The target is Major exported protein, from Alphaproteobacteria.

Target sequence: MAVSVFMKLDGIEGESTDEKHKNEIKLNSCSFSAHNSSAYNNSSKTVSKGQAMMADIAFTKEADKTSVALFKACASGKVIPKAKISFQTNVGDDKKIDFLVYELDNVVVNNYNFSAAHDADESGSLTYAKIRQVYDQRDEKGTSTGKVEGFFDVLLNKAG

Starting nanobody, numbered sequentially along the chain: AVQLQASGGGFVQPGGSLRLSCAASGFTVSEYIVGWFRQAPGKEREFVSAILGPLGYTYYADSVKGRFTISRDNSKNTVYLQMNSLRAEDTATYYCARLRLSLHSDVGGIFSGAVWGQGTQVTVSS

Co-folded model of the target and the binder:
Amino acid sequence: MAVSVFMKLDGIEGESTDEKHKNEIKLNSCSFSAHNSSAYNNSSKTVSKGQAMMADIAFTKEADKTSVALFKACASGKVIPKAKISFQTNVGDDKKIDFLVYELDNVVVNNYNFSAAHDADESGSLTYAKIRQVYDQRDEKGTSTGKVEGFFDVLLNKAG
Amino acid sequence: AVQLQASGGGFVQPGGSLRLSCAASGFTVSEYIVGWFRQAPGKEREFVSAILGPLGYTYYADSVKGRFTISRDNSKNTVYLQMNSLRAEDTATYYCARLRLSLHSDVGGIFSGAVWGQGTQVTVSS
Repeated sequence: MAVSVFMKLDGIEGESTDEKHKNEIKLNSCSFSAHNSSAYNNSSKTVSKGQAMMADIAFTKEADKTSVALFKACASGKVIPKAKISFQTNVGDDKKIDFLVYELDNVVVNNYNFSAAHDADESGSLTYAKIRQVYDQRDEKGTSTGKVEGFFDVLLNKAG
Repeated sequence: AVQLQASGGGFVQPGGSLRLSCAASGFTVSEYIVGWFRQAPGKEREFVSAILGPLGYTYYADSVKGRFTISRDNSKNTVYLQMNSLRAEDTATYYCARLRLSLHSDVGGIFSGAVWGQGTQVTVSS
């Protein structure tokens, strides 16, 4: 499955010309992980109560007009109220759909890296106070049959 | 330069109330994570409360939920901590800070101080 990834950050416009994601930031890659740390602790000989641990969302992209804004956001630590990361694929007949969307509240650009070798590449990461995932179910014709969603509030340690 | 000035501490009897103020300069409080930590003698500095960015979400340590309320006045670039139903264990130096949220450590998602103000003493005793 070929996937295109777009990131929208409030107040930072990228160069995407995609019809659904115009002026968003085209990413080369994006990763997210979460785990629960409620395993037995051999050192303390106790069972720790489960605590969800959310990784920063890591991304890579080619340098574009957002490079300066991302550097500034990282250096200042300013809170970006909302961000969205959309995962787009083809579903036949050249129709494109966003099958997975991450919606983020209270985002900070935590890392920004620039590397110029063969290409001018950038990487970075986002922290967030809340993450919501929305998966769009499709039938065999590519028509939406409903959405499945969930969220995690990092600061309240609360899922829904 | 980024600066934060905490004030409003004092002596109070158990069950009493105080309001702490944190006046900020060099940045706009509504664009950052700003909050309060406290440190009792012989103990590590611990998180009390934070208010986050333009959306204004608020968070509290379990030990103060229901008793403390964080708020801000953007026209004065000031964050407040209203402390009600004070107890002896609330006795500490209270620090206002511009905070950073960390998600990927073994201690989980937690606030840490990026820029600290000077503390203000709160003493709860009969």

Every structure and outcome here is a computed prediction, with no experimental check.

## Mutant 1: P54L

Q: Compared with the starting nanobody, our baseline, does P54L improve binding?

A: No, predicted binding falls sharply. The binder's P54, in CDR2, rests against V79 and P81 in a target loop. With leucine there, no reliable binding arrangement emerges. Both residues are hydrophobic, so proline probably offers something more specific: a compact shape, or a ring that restrains the backbone.

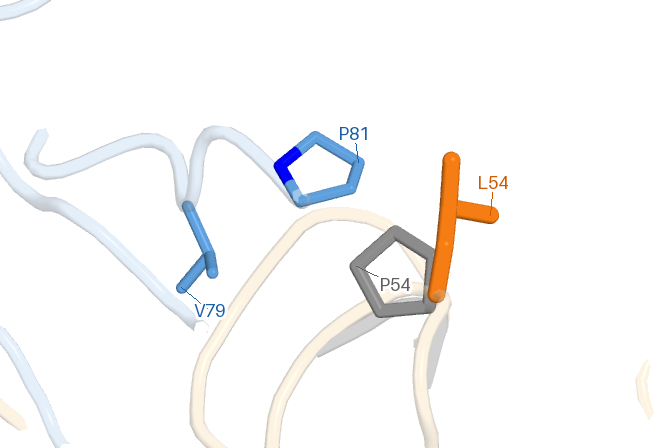
P54L, with the old side chain in gray, the new one in orange, and target residues V79 and P81 in blue. In every panel, a dashed line is a polar contact in that particular model; the text counts only contacts that most of the models share.

## Mutant 2: G108D

Q: True or false: G108D impairs recognition of the target?

A: False; predicted recognition stays about the same. The binder's G108, in CDR3, only grazes target Q51 and M53, and aspartate finds no lasting partner. Nearby, the binder's L101 trades target L155 for Y128. The added charge seems to be tolerated at this fringe of the interface, and the baseline keeps its glycine.

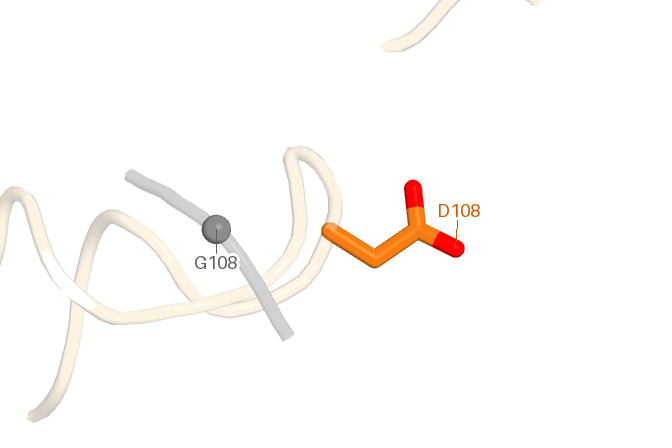
G108D, with the old binder laid onto the new pose and no target residue near enough to draw.

## Mutant 3: F111H

Q: Would F111H hurt the binder's grip on the target?

A: Yes, it is predicted to weaken binding greatly. The binder's F111, in CDR3, leans on target L155, while the histidine mutant cannot be placed with confidence. Histidine's smaller, more polar ring is plausibly a poorer partner for leucine, or a poorer support for CDR3 itself. F111 stays.

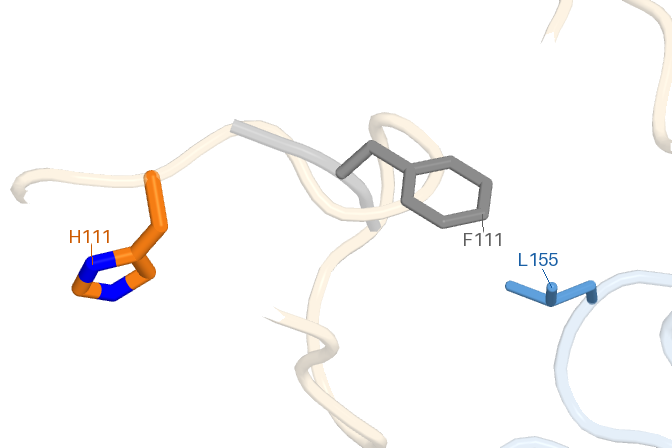
F111H laid onto the earlier design's pose, beside target L155.

## Mutant 4: G53Y

Q: What is the verdict on G53Y: a help, a hindrance, or neither?

A: A major hindrance, by prediction. The binder's G53, in CDR2, just brushes target V79, and tyrosine leaves the docking uncertain. There may be no room for a large ring, or the loop may need a backbone shape that glycine adopts more easily. The change is dropped.

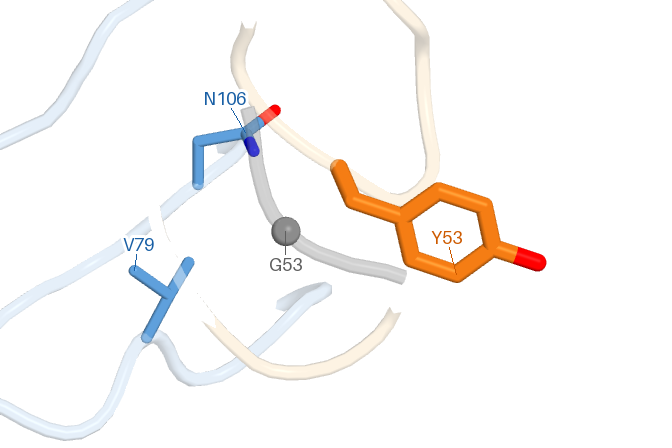
G53Y, shown with target V79 and N106.

## Mutant 5: E31V

Q: Does the E31V version bind better than the baseline?

A: No, modelled binding declines. In CDR1, the binder's E31 lies against target K78, forms a salt bridge with it, and shares a backbone-to-backbone hydrogen bond with target V79. Valine preserves the packing and the backbone bond but has no charge to offer the lysine. That loss likely outweighs the new contacts of binder I33 with target V79 and binder L55 with target N106. E31 remains.

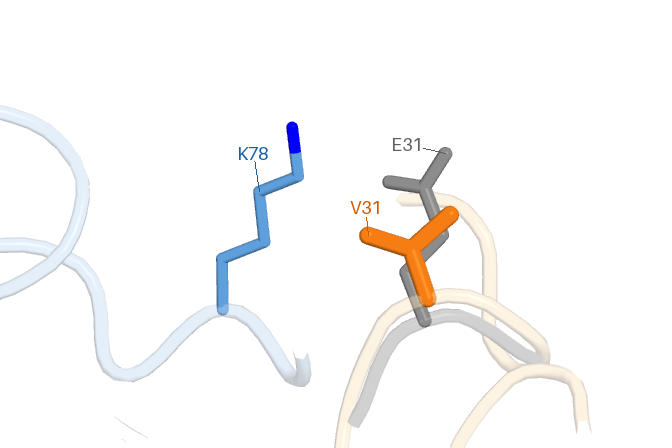
E31V next to target K78.

## Mutant 6: L55A

Q: True or false: L55A makes the target harder to recognize?

A: True, predicted recognition is badly impaired. The binder's L55, in CDR2, sits against target P81 and D105. Alanine gives no convincing complex, perhaps because its methyl group cannot reach the surface that leucine covers. The baseline is unchanged.

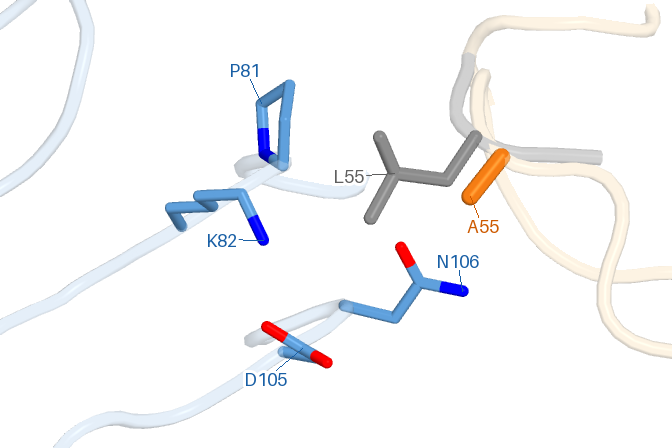
L55A among target P81, K82, D105 and N106.

## Mutant 7: L55G

Q: Would L55G loosen the binder's hold?

A: Yes, binding is expected to be far weaker. Glycine removes the whole side chain that meets target P81 and D105, and the binder's placement becomes unreliable. Extra loop flexibility could contribute, but lost packing is the simpler explanation for both alanine and glycine. Leucine stays.

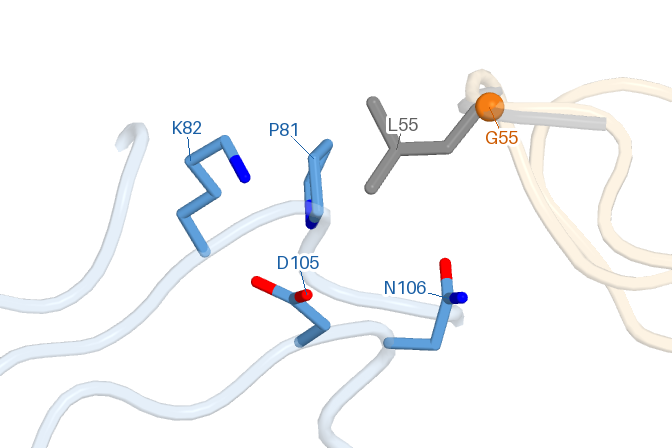
L55G, with target P81, K82, D105 and N106.

## Mutant 8: L101I

Q: Is L101I a help, a hindrance, or neither for binding?

A: Neither, really, in the prediction. The binder's L101, in CDR3, touches target L155. Isoleucine keeps that contact and also reaches target A129, while binder I33 settles against target V79. This spot appears to accept either hydrophobic shape, but the added contacts bring no clear benefit, so L101 is retained.

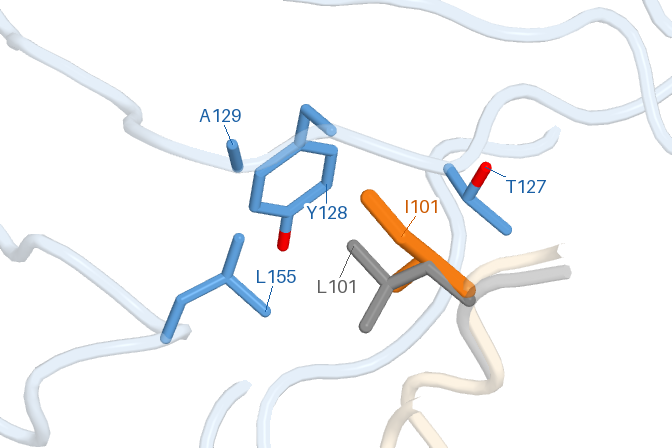
L101I beside target T127, Y128, A129 and L155.

## Mutant 9: Y32H

Q: Set against the baseline, does Y32H improve binding?

A: No, computed binding is on a par. In CDR1, the binder's Y32 lies along target G77 and K78. Histidine still meets K78 and gains a hydrogen bond to the backbone of target S76. Elsewhere, binder I33 picks up target V79 and binder L101 lets go of target L155. The exchanges seem to balance, and tyrosine stays.

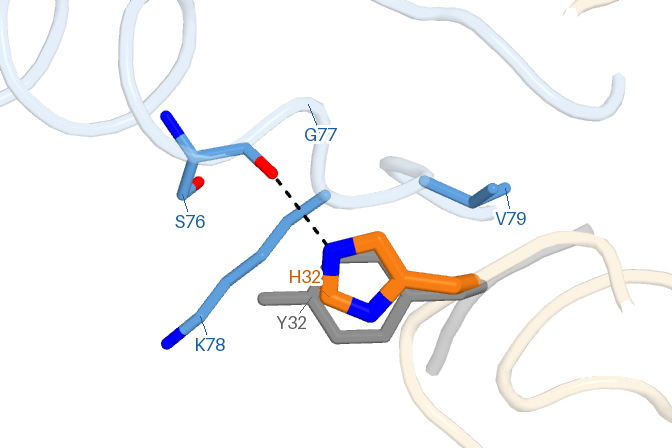
Y32H alongside target S76, G77, K78 and V79.

## Mutant 10: E31D and G109N

Q: True or false: E31D together with G109N impairs recognition?

A: False; modelled recognition holds roughly steady. Although shorter than glutamate, the binder's D31 keeps the packing and salt bridge with target K78, plus the backbone bond to target V79. Taken with E31V, this suggests that charge matters more than length here. In CDR3, binder G109 skims target V154, and asparagine makes no persistent contact. Neither change is carried forward.

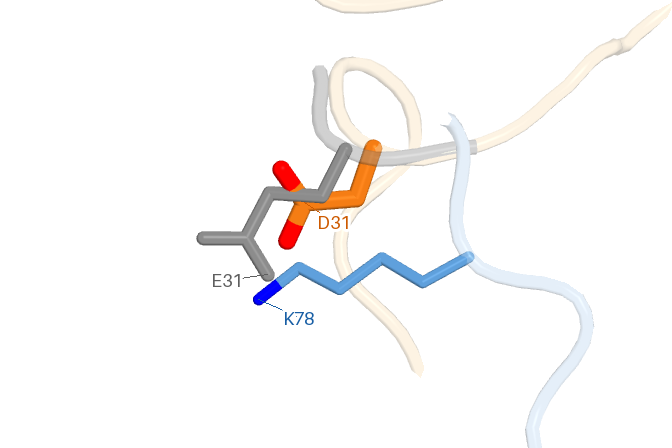
E31D beside target K78.

## Mutant 11: L55R

Q: Would the L55R mutant have a poorer grip on the target?

A: Yes, a much poorer predicted grip. Leucine's packing against target P81 and D105 gives way to an uncertain binding position. Arginine could in principle pair with D105, but target K82 is also close and might repel it. With alanine and glycine faring badly too, the site seems to want a medium-sized hydrophobic group. The baseline keeps L55.

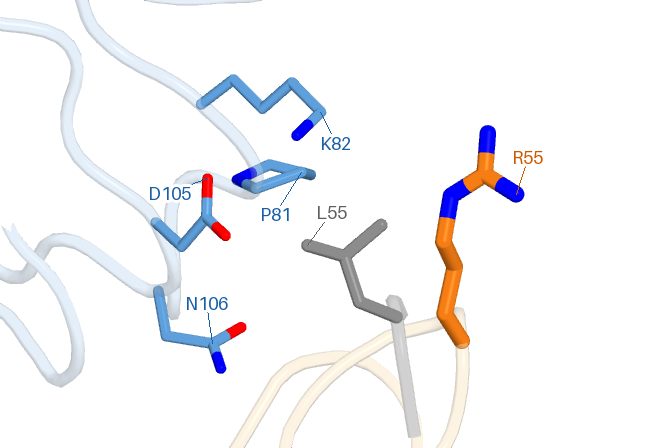
L55R laid onto the earlier design's pose, with target P81, K82, D105 and N106.

## Mutant 12: Y32R and R98K

Q: How do Y32R and R98K rate together: help, hindrance, or neither?

A: A large hindrance to predicted binding. In the baseline, binder Y32 rests on target G77 and K78, while binder R98, in CDR3, makes glancing contact with target S76. The double mutant has no dependable docked structure. Placing arginine near the positive K78 may be unfavorable, but the effects of the two changes cannot be separated. Both are dropped.

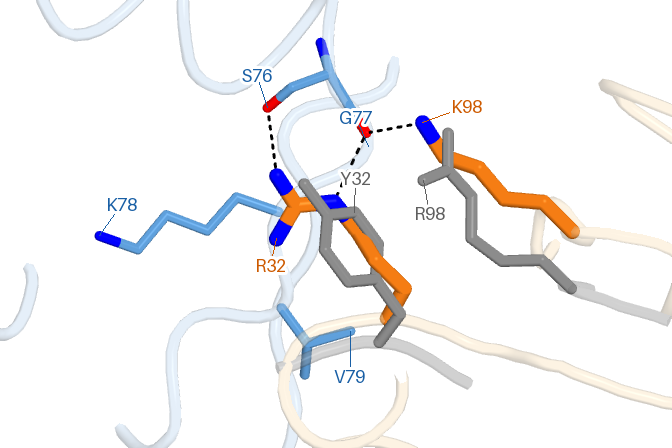
Y32R and R98K, with target S76, G77, K78 and V79.

## Mutant 13: G113N

Q: Does G113N improve on the baseline's binding?

A: Yes, predicted binding improves. Neither glycine nor asparagine at this CDR3 position holds a contact with the target, so the effect looks indirect. The binder's R100 gains a hydrogen bond to the backbone of target C74 and presses against target V108, while binder I33 meets target V79.

In exchange, binder Y57 loses its hydrogen bond to target D105, and binder L101 leaves target L155. Asparagine is less flexible than glycine and may favor a CDR3 shape that presents R100 better. G113N joins the baseline.

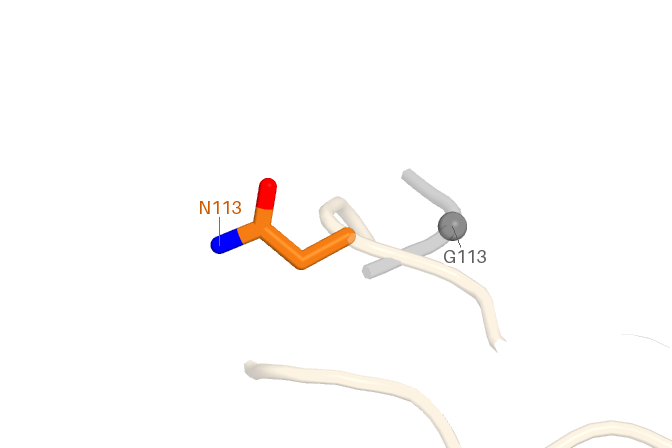
G113N, with no target residue close enough to show.

## Mutant 14: E31V and P54M

Q: True or false: combining E31V with P54M harms recognition?

A: True, computed recognition suffers severely. The changes remove the charge that pairs with target K78 and the proline that fits against target V79 and P81, and no trustworthy pose results. E31V alone hurts the earlier baseline, as does replacing P54 with leucine, so both changes may contribute. Neither is kept.

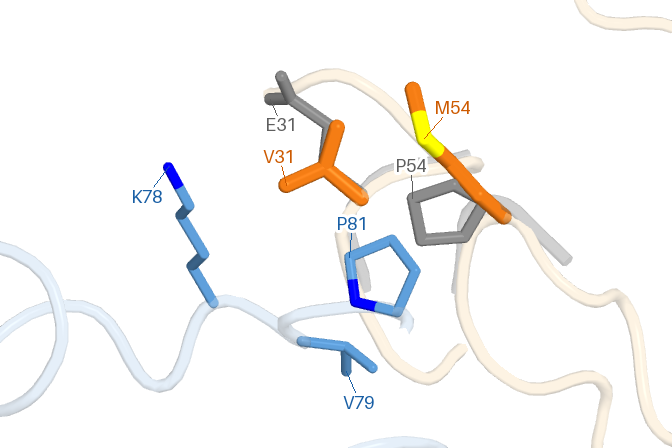
E31V and P54M near target K78, V79 and P81.

## Mutant 15: Y57T

Q: Would Y57T weaken the binder's hold on the target?

A: No, it is predicted to strengthen it. In the current baseline, the binder's Y57, in CDR2, hydrogen-bonds to target D153 and lies against target L155. Threonine instead hydrogen-bonds to target N106. Binder Y32 also gains a bond to the backbone of target S76, while binder L101 loses its backbone bond to target N110.

A short hydroxyl-bearing side chain may fit beside the N106 amide more comfortably than a bulky ring. Y57T is carried forward with G113N.

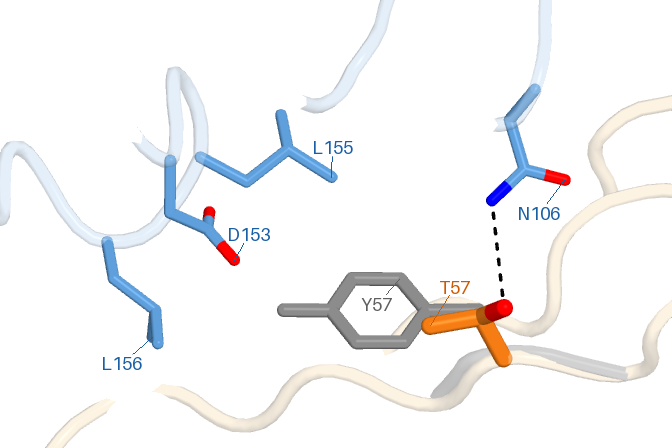
Y57T among target N106, D153, L155 and L156.

## Mutant 16: Y59V and I110P

Q: What is the verdict on Y59V with I110P: a help, a hindrance, or neither?

A: A help to predicted binding. In CDR2, the binder's Y59 hydrogen-bonds to target D153 and packs against D153, L155 and L156; valine keeps only the L155 contact. In CDR3, binder I110 touches target L155, whereas proline meets target V154.

Binder L101 now reaches target V108 and regains its backbone bond to target N110. Meanwhile, binder Y32 loses its bond to target S76, and binder L103 leaves target Y128 and V154. A smaller side chain and a stiffer loop may let CDR3 seat better, though neither change can be credited alone. Both enter the baseline.

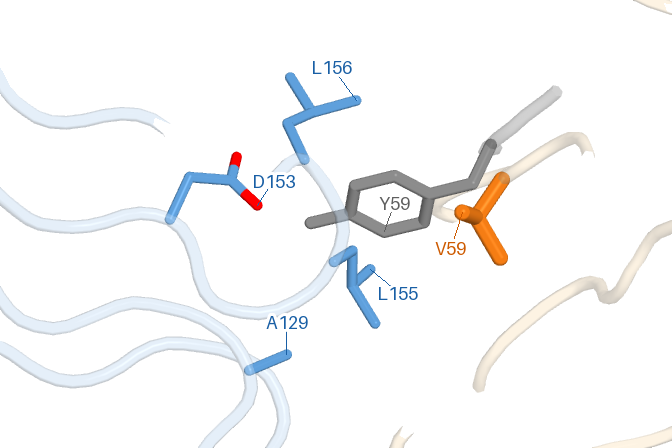
Y59V, with target A129, D153, L155 and L156.

## The resulting design

The best design carries Y57T, Y59V, I110P and G113N. It is predicted to bind far better than the starting nanobody, with a confidently modelled interface.

Final sequence: AVQLQASGGGFVQPGGSLRLSCAASGFTVSEYIVGWFRQAPGKEREFVSAILGPLGTTVYADSVKGRFTISRDNSKNTVYLQMNSLRAEDTATYYCARLRLSLHSDVGGPFSNAVWGQGTQVTVSS

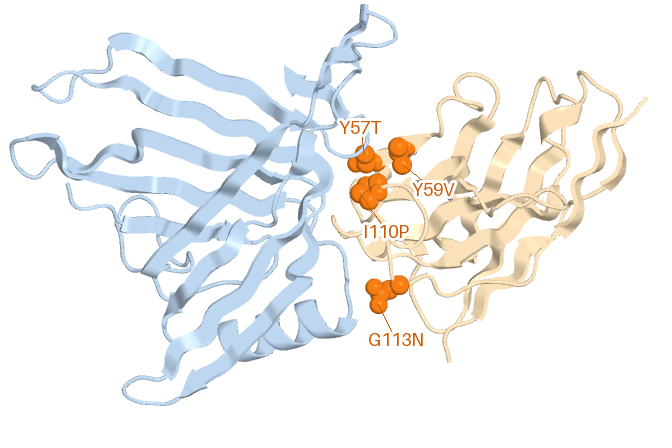
The whole final complex, with the target in pale blue, the binder in pale orange, and side chains that differ from the start as orange spheres.

## What this target wants

Along the target's S76 to K82 stretch, the predictions favor an acidic residue at binder position 31 to pair with K78, and a ring, tyrosine or histidine, at 32. In CDR2, they favor keeping glycine at 53, proline at 54 against target V79 and P81, and leucine at 55 against P81.

Around target N106 and L155, the preferred design combines a small hydrogen-bonding residue, binder T57, with hydrophobic packing from binder L52 and V59.

In CDR3, binder R100 hydrogen-bonds to target N110 and the backbones of target C74 and V109. Binder L101 covers target V108 and T127 to A129, binder L103 covers target M54 to D56 and T127, and binder P110 rests on target V154. Asparagine is favored over glycine at binder position 113 despite having no direct partner.

The predictions argue against removing the charge at binder position 31, adding bulk at 53, replacing the proline at 54, shrinking or adding positive charge to 55, or pairing Y32R with R98K. They also favor phenylalanine over histidine at binder position 111, even though it makes no steady target contact in the final complex.